The target is a helix-turn-helix transcriptional regulator from Rhodobacterales: MGKNEQPLTEAIADCALISERELAMRWRCTTRTLQRWRAEDYGPHFLRLGGSIRYRLSDIVEYENRHRASPVSR

The starting binder is an antibody Fv: VH: EVQLVQSGAEVKKPGESLKISCQSSGYTLTDYYMGWVRQMPGKGLEWMGIINPGNSKTRYSPSFQGQVTISADKSISTAYLQWSSLKASDTAMYYCVRDDDGPLEPLKEYWGQGTLVTVSS VL: AIQLTQSPSSLSASVGDRVTITCRASQGDSDSSAWYQQKPGKAPKLLIYDLDFLQSGVPSRFSGSGSGTDFTLTISSLQPEDFATYYCQQADDGTYTFGGGTKVEIK

Co-folded model of the target and the binder:
Amino acid sequence: MGKNEQPLTEAIADCALISERELAMRWRCTTRTLQRWRAEDYGPHFLRLGGSIRYRLSDIVEYENRHRASPVSR
Amino acid sequence: EVQLVQSGAEVKKPGESLKISCQSSGYTLTDYYMGWVRQMPGKGLEWMGIINPGNSKTRYSPSFQGQVTISADKSISTAYLQWSSLKASDTAMYYCVRDDDGPLEPLKEYWGQGTLVTVSS
Amino acid sequence: AIQLTQSPSSLSASVGDRVTITCRASQGDSDSSAWYQQKPGKAPKLLIYDLDFLQSGVPSRFSGSGSGTDFTLTISSLQPEDFATYYCQQADDGTYTFGGGTKVEIK
């Protein structure tokens, strides 16, 4: 197998990539907030593609799940 | 009501130190970032840097890195902009800016009234 | 560092005119762009953020648009109170840059 399976993975990822503006709209914040969070190492993992920031939906969902607050059960 | 009240105008000589202030009220200082903007006479706006008052982390525009110090004292709800040795080219209006209300609110941006700094021989 | 080229540097227009001011960034993404209005002796006022979101309290005659590194402020019908200097801004991963400004004079 001389070739990387990257082409198939890239096609799937292209359907799932979220722009910085789209994430800001999802969380009802601004892109300024997201940029500051990245500068302080907060927030989901991201991709830097050609000077643009993109997020995989799965990384956004993982971050949201990690930051769930439980209703008080105690 | 949110207010940013800056310290008064300053007239200084080259080589002197200066610390100007931006006192906030109507919100918790550590909940929001505070920025500083310079405007030289007759010129445009320049972003200088920003501070997270909650952890004191700062980020400077490259042209201001090492030229000024941004700080905050959360016990008195005040942010500061500071020079160790002023130059004539530091003559400008300086604004403080609180530039977001958090991720679940529409963006609200509040500006101080400005502090005029004049540096001349 | 990002450089913003804002044009024109000044313009004169009549009440009712459509006015367009443009900005071009050397890199980055216009999705984080903003527009400010400043009147003499006053602090700047945010008009548009995140490319095309209108700030609360700003008249609907103001709009933003753009793609890639190019973005534009449009005033659809210029009013006498729109005499001011306008600045574009682009965020760049933890830093910000303002454009050089456009002075709008109403005739």

The site centres on target residues Glu20 to Glu40, a largely helical, arginine-rich stretch interrupted by a loop from Arg28 to Thr30. Binder residues carry the prefix H: (heavy) or L: (light) and are numbered sequentially along each chain; target residues have no prefix. All structures and binding outcomes here come from computation, not measurement. Each candidate is made from, and compared with, the best design so far, called the parent.

## Candidate 1

The reading for L:D29N, L:D50S and L:F53Y is a predicted loss in affinity. In the parent, L:Asp29 pairs with Arg54, L:Asp50 engages Arg21, Thr30 and Thr31, and L:Phe53 rests against Met25. The candidate cannot be placed confidently, but removing two carboxylates beside a basic surface is a plausible cause.

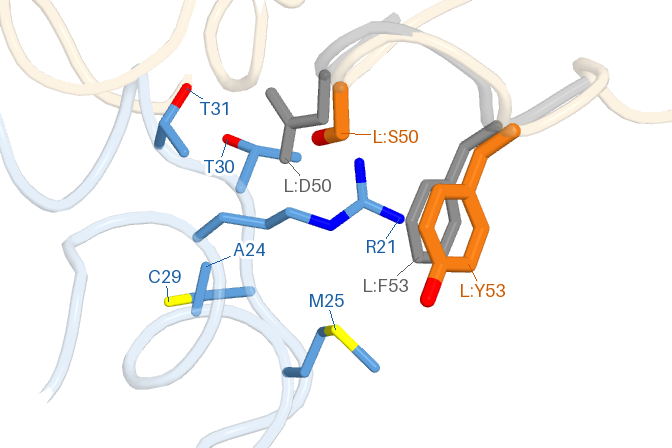
L:D50S and L:F53Y are overlaid on the parent's pose near Arg21, Met25 and Thr31, with old side chains gray, new ones orange and target residues blue. Only one of the repeated predictions is pictured each time, with dashes for its possible hydrogen bonds; the text goes by what most predictions agree on, which may be fewer bonds.

## Candidate 2

With H:I50D, H:D100T and L:Y96Q, predicted binding stays about level. The changes remove H:Asp100, which forms a salt bridge with Arg36, and the L:Tyr96 ring against Arg32. No reliable pose emerges to explain why this is tolerated, and the parent stays.

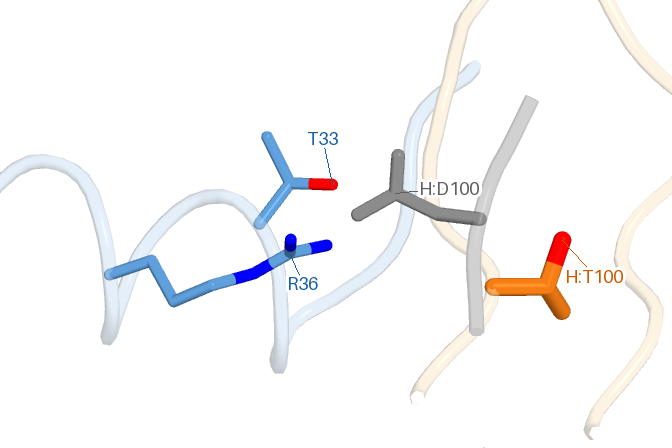
H:D100T is shown with Thr33 and Arg36.

## Candidate 3

For H:N55V and L:A91S, computed binding moves in neither direction. L:Ser91 hydrogen-bonds to Gln35, which alanine only grazed, while H:Val55 loses a faint contact with Glu40. Neither change is kept.

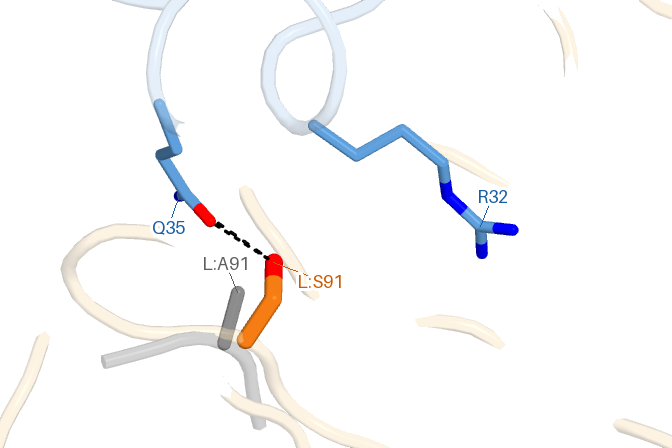
L:A91S is shown with Arg32 and Gln35.

## Candidate 4

Predicted affinity after H:N52R, H:P103F and H:L104D stands below the parent's. In the parent, H:Asn52 hydrogen-bonds to Glu40, and H:Leu104 pairs backbone to backbone with Arg28. Arginine could in principle complement Glu40, but the candidate's pose is too uncertain to show what becomes of either contact.

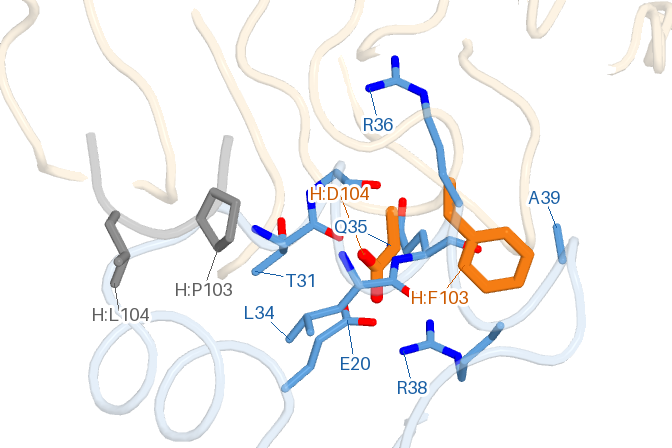
H:P103F and H:L104D are overlaid on the parent's pose, with Arg32, Gln35 and Arg36 among the residues drawn.

## Candidate 5

If the binder takes on H:P103Y and H:L107Y, its engagement is expected to be preserved. H:Tyr107 lies against Thr30 as leucine did, and H:Tyr103 finds no stable partner. H:Asp99 gains contact with Arg36, while H:Leu104 loses its backbone bond to Arg28. The parent is retained.

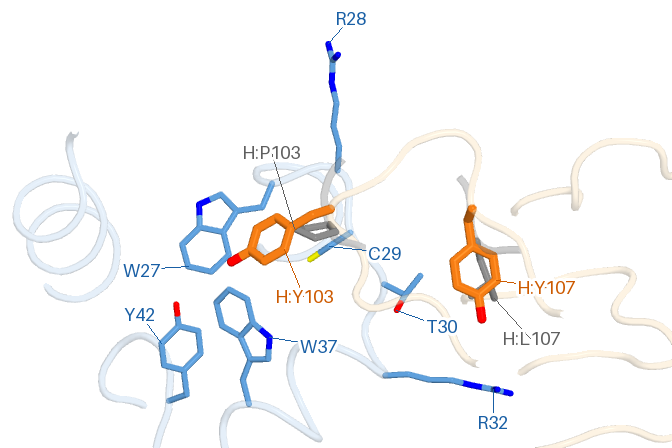
H:P103Y and H:L107Y are shown with Trp27, Arg28, Thr30 and Trp37.

## Candidate 6

Under L:S32H, L:D50S and L:Y96D, modelled binding suffers. Histidine adds bulk near Glu20, Thr31 and Gln35, and the ring against Arg32 disappears. The pose is unresolved, but L:D50S has now accompanied two losses, suggesting that the aspartate's hold around Thr31 matters.

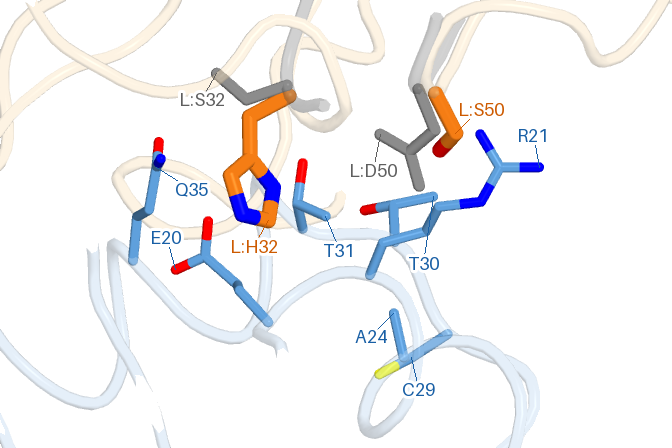
L:D50S and L:S32H are overlaid on the parent's pose near Glu20, Arg21, Thr31 and Gln35.

## Candidate 7

H:D99E, H:L104Y and L:D92Y read as a predicted gain in affinity. H:Asp99 only brushed Arg32, whereas the longer glutamate forms a salt bridge with Arg36. Both tyrosines touch the target lightly, and H:Tyr104 lacks the former backbone bond to Arg28. Elsewhere, L:Ser32 gains a hydrogen bond to Glu20 and L:Asp93 releases Arg38. The glutamate's reach may explain the gain, though it is not tested alone. All three changes enter the parent.

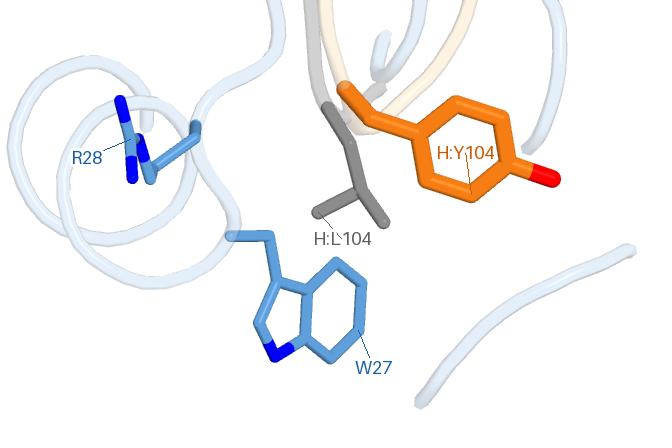
H:L104Y is shown with Trp27 and Arg28.

## Candidate 8

With H:I50M, H:R59K and H:G102N, predicted binding goes down. Methionine preserves the packing on Arg36, but the other two positions lose light contacts with Ala39, Cys29 and Thr33. H:Asn52 and H:Asn55 also loosen their hold on Glu40, and H:Pro103 leaves Trp37, so the cost may lie with these neighbours.

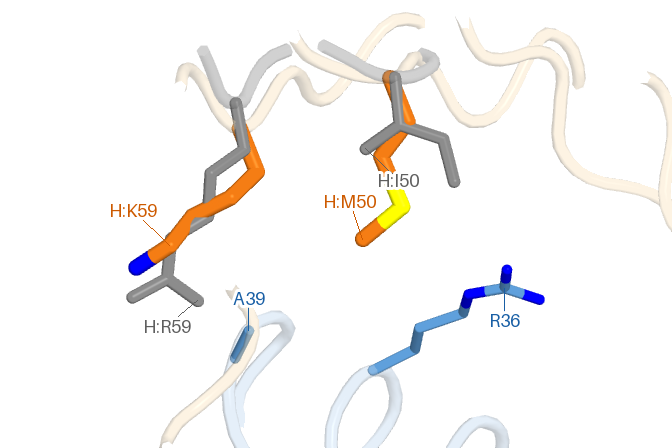
H:I50M and H:R59K are shown with Arg36 and Ala39.

## Candidate 9

For L:F53M, L:Y92F and L:Y96F, the computed direction of binding is downward. These modest changes remove the ring against Met25 and the hydroxyls of tyrosines near Gln35 and Arg32. Without a dependable pose, the loss remains unexplained.

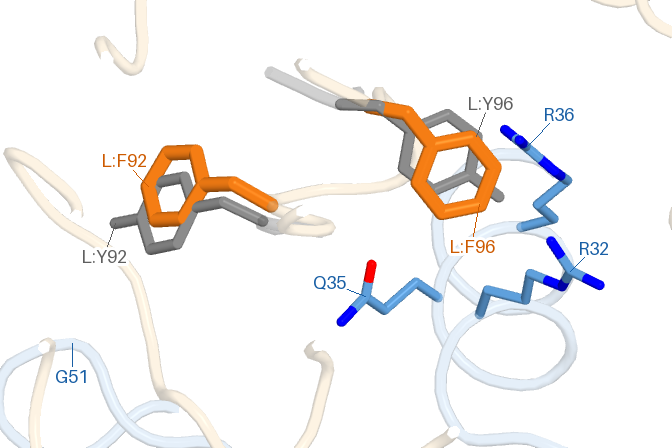
L:Y96F and L:Y92F are shown with Arg32, Gln35 and Arg36.

## Candidate 10

Predicted affinity after H:G102L and L:Y96N falls far below the parent's. H:Gly102 lies close to Cys29 and Thr33, where leucine may lack room or restrict the loop, and asparagine replaces the ring against Arg32. The uncertain pose leaves these possibilities open.

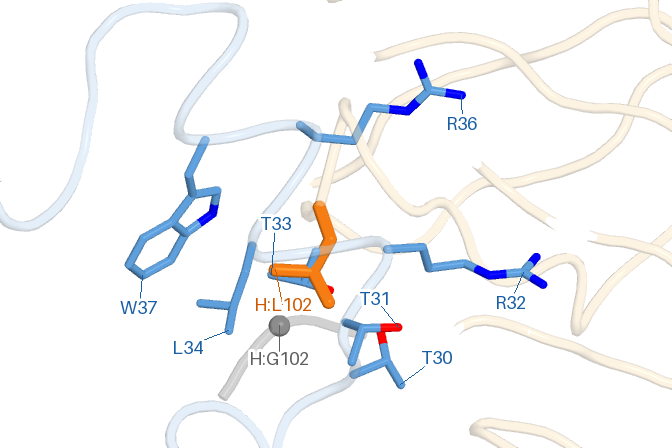
H:G102L is overlaid on the parent's pose near Thr30, Thr33 and Trp37.

## Candidate 11

If the binder adopts H:I50L, L:D31G and L:Y96G, its engagement is expected to be severely impaired. The parent's residues pack against Arg36, Arg21 and Arg32, respectively. No confident placement is found, but two glycines plausibly leave too little surface to support the arginines.

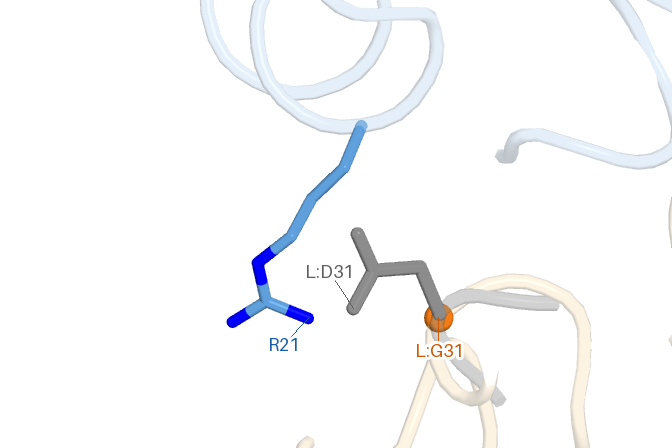
L:D31G is overlaid on the parent's pose beside Arg21.

## Candidate 12

Under H:G102S, L:D52R and L:Y96F, modelled binding suffers greatly. L:Asp52 forms a salt bridge with Arg21, so reversing its charge probably brings repulsion, although the new pose is uncertain. Each of the three replacements of H:Gly102 has also accompanied a loss.

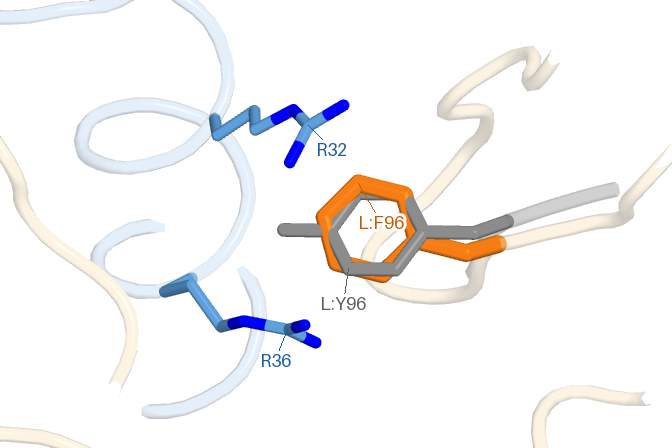
L:Y96F is shown with Arg32 and Arg36.

## Candidate 13

The reading for H:D101W, H:P103V and L:S32A is a predicted loss. Tryptophan packs against Arg36 and Trp37, where aspartate only grazed Thr33. However, valine surrenders the proline's packing on Trp27 and Trp37, and alanine cannot make the serine's hydrogen bonds to Glu20, Thr31 and Gln35. The added aromatic surface apparently fails to compensate.

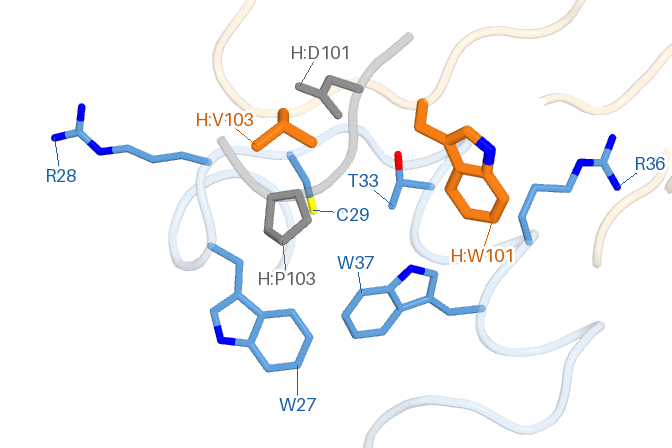
H:P103V and H:D101W are shown with Trp27, Thr33, Arg36 and Trp37.

## Candidate 14

With H:Y33F, H:I50Y and H:E109A, predicted binding goes up. Rings at both H:33 and H:50 now lie against Arg36, a suitable setting for its flat, charged guanidinium group. H:Asp101 gains contact with Cys29 and hydrogen bonds to Thr30. These gains may outweigh the lost hydrogen bond from H:33 to Glu40 and the lost salt bridges of H:109 to Arg32 and H:Glu99 to Arg36. The three changes are carried forward.

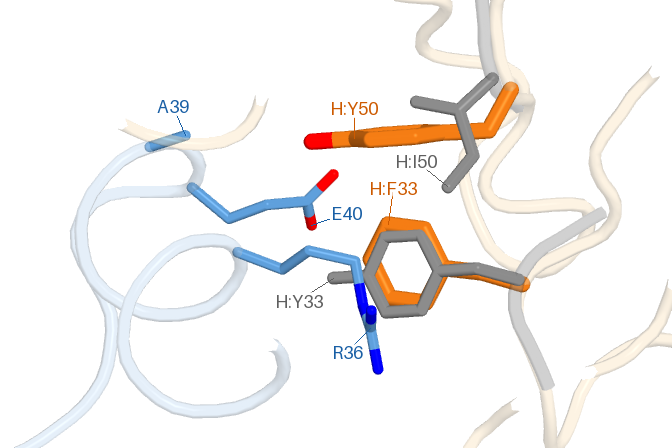
H:Y33F and H:I50Y are shown with Arg36, Ala39 and Glu40.

## Candidate 15

For H:P53L, L:A91D and L:Y96S, the computed direction is upward. L:Asp91 adds a salt bridge to the packing alanine made with Arg32. L:Ser96 barely reaches that arginine and gives up the tyrosine's hydrogen bond to Arg36, while H:53 remains off the interface. H:Tyr50 and H:Lys57 gain hydrogen bonds to Glu40, though H:Asp100 releases Arg36.

Earlier replacements of L:Tyr96 never accompanied a gain, so its removal may depend on a new partner for Arg32. This candidate becomes the parent.

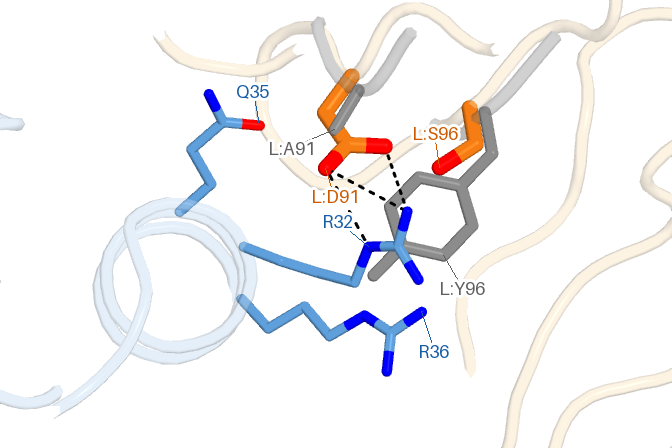
L:A91D and L:Y96S are shown with Arg32, Gln35 and Arg36.

## Candidate 16

Predicted affinity after H:Y50N, L:D91W and L:S96E stands far below the parent's. L:Glu96 bridges Arg32 and Arg36, and L:Trp91 contacts Thr31, Arg32 and Gln35. Yet L:91 loses its salt bridge, and H:Asn50 neither packs against Arg36 nor bonds to Glu40 as tyrosine did. The new contacts seem to be poor substitutes.

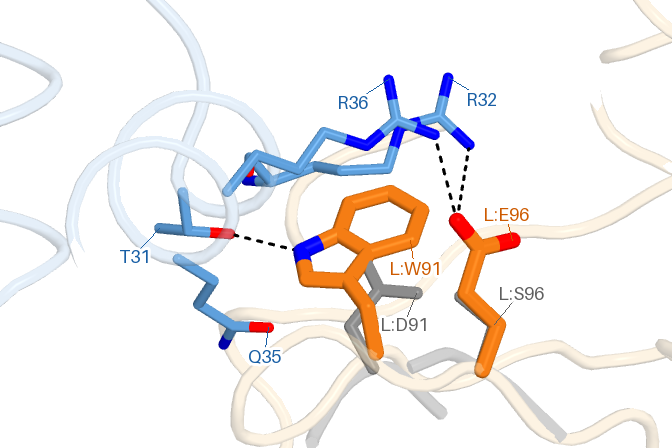
L:D91W and L:S96E are shown with Thr31, Arg32, Gln35 and Arg36.

## Candidate 17

If the binder takes on H:F33E, H:K57H and H:D101H, its engagement is expected to be greatly impaired. H:Glu33 pairs with Arg32 and Arg36, but H:His101 abandons Cys29 and Thr30, and H:His57 loses the bond to the Glu40 backbone. Again, extra salt bridges appear not to offset lost hydrogen bonds and a missing ring.

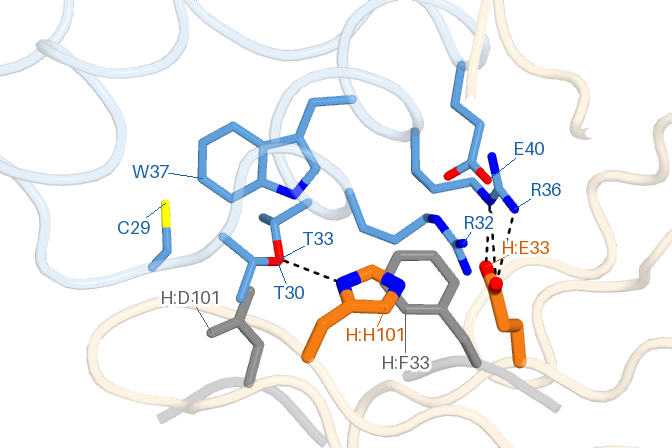
H:D101H and H:F33E are shown with Thr30, Arg32, Thr33 and Arg36.

## Candidate 18

Under H:T30P and L:A34W, modelled binding improves. L:Ala34 scarcely reached Arg32, whereas tryptophan packs against both it and the target's Thr30. H:Pro103 and H:Tyr104 also gain contacts with Trp27. Because H:30 makes no stable contact before or after, the tryptophan is the likelier contributor, though an indirect effect of proline is possible. Both changes are kept.

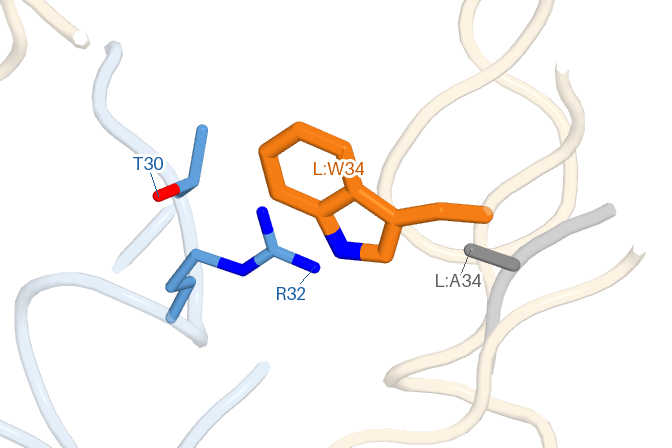
L:A34W is shown with Thr30 and Arg32.

## What the predictions favor

The best design combines the changes of candidates 7, 14, 15 and 18, and is predicted, with a confidently modelled interface, to bind far better than the starting Fv: VH: EVQLVQSGAEVKKPGESLKISCQSSGYTLPDYFMGWVRQMPGKGLEWMGYINLGNSKTRYSPSFQGQVTISADKSISTAYLQWSSLKASDTAMYYCVREDDGPYEPLKAYWGQGTLVTVSS VL: AIQLTQSPSSLSASVGDRVTITCRASQGDSDSSWWYQQKPGKAPKLLIYDLDFLQSGVPSRFSGSGSGTDFTLTISSLQPEDFATYYCQQDYDGTSTFGGGTKVEIK

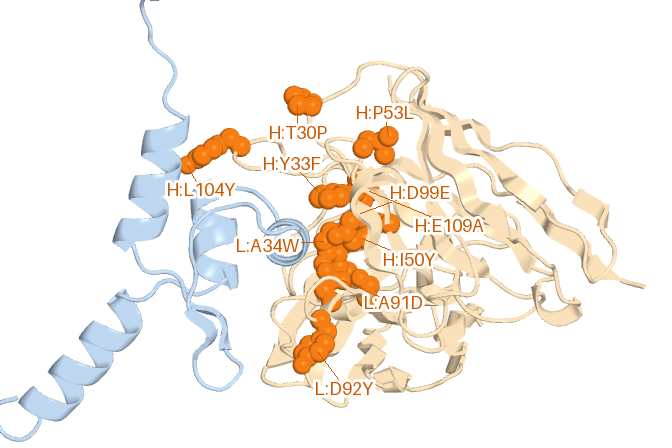
The final complex is shown with the target pale blue, the binder pale orange and side chains differing from the start as orange spheres.

The predictions favor surrounding the two central arginines with both rings and carboxylates. Arg32 meets L:Trp34, L:Asp91 and hydrogen bonds from L:Tyr36 and L:Gln89; Arg36 meets H:Phe33 and H:Tyr50; and H:Glu99 bridges both. Glu40 takes hydrogen-bond donors at H:Tyr50, H:Asn52, H:Asn55 and H:Lys57.

Around Thr30 and Thr31, short polar side chains are favored: H:Asp101, L:Asp50 and L:Ser32. Arg21 is served by L:Asp31 and L:Asp52. H:Gly102 is best left without a side chain, while H:Pro103 and H:Tyr104 supply packing against Trp27.

The predictions disfavor positive charge facing Arg21, bulky replacements for H:Asp101, and trading the rings beside Arg36 for salt bridges elsewhere or in their place. Since every candidate combines changes, these preferences remain inferences about residues acting together.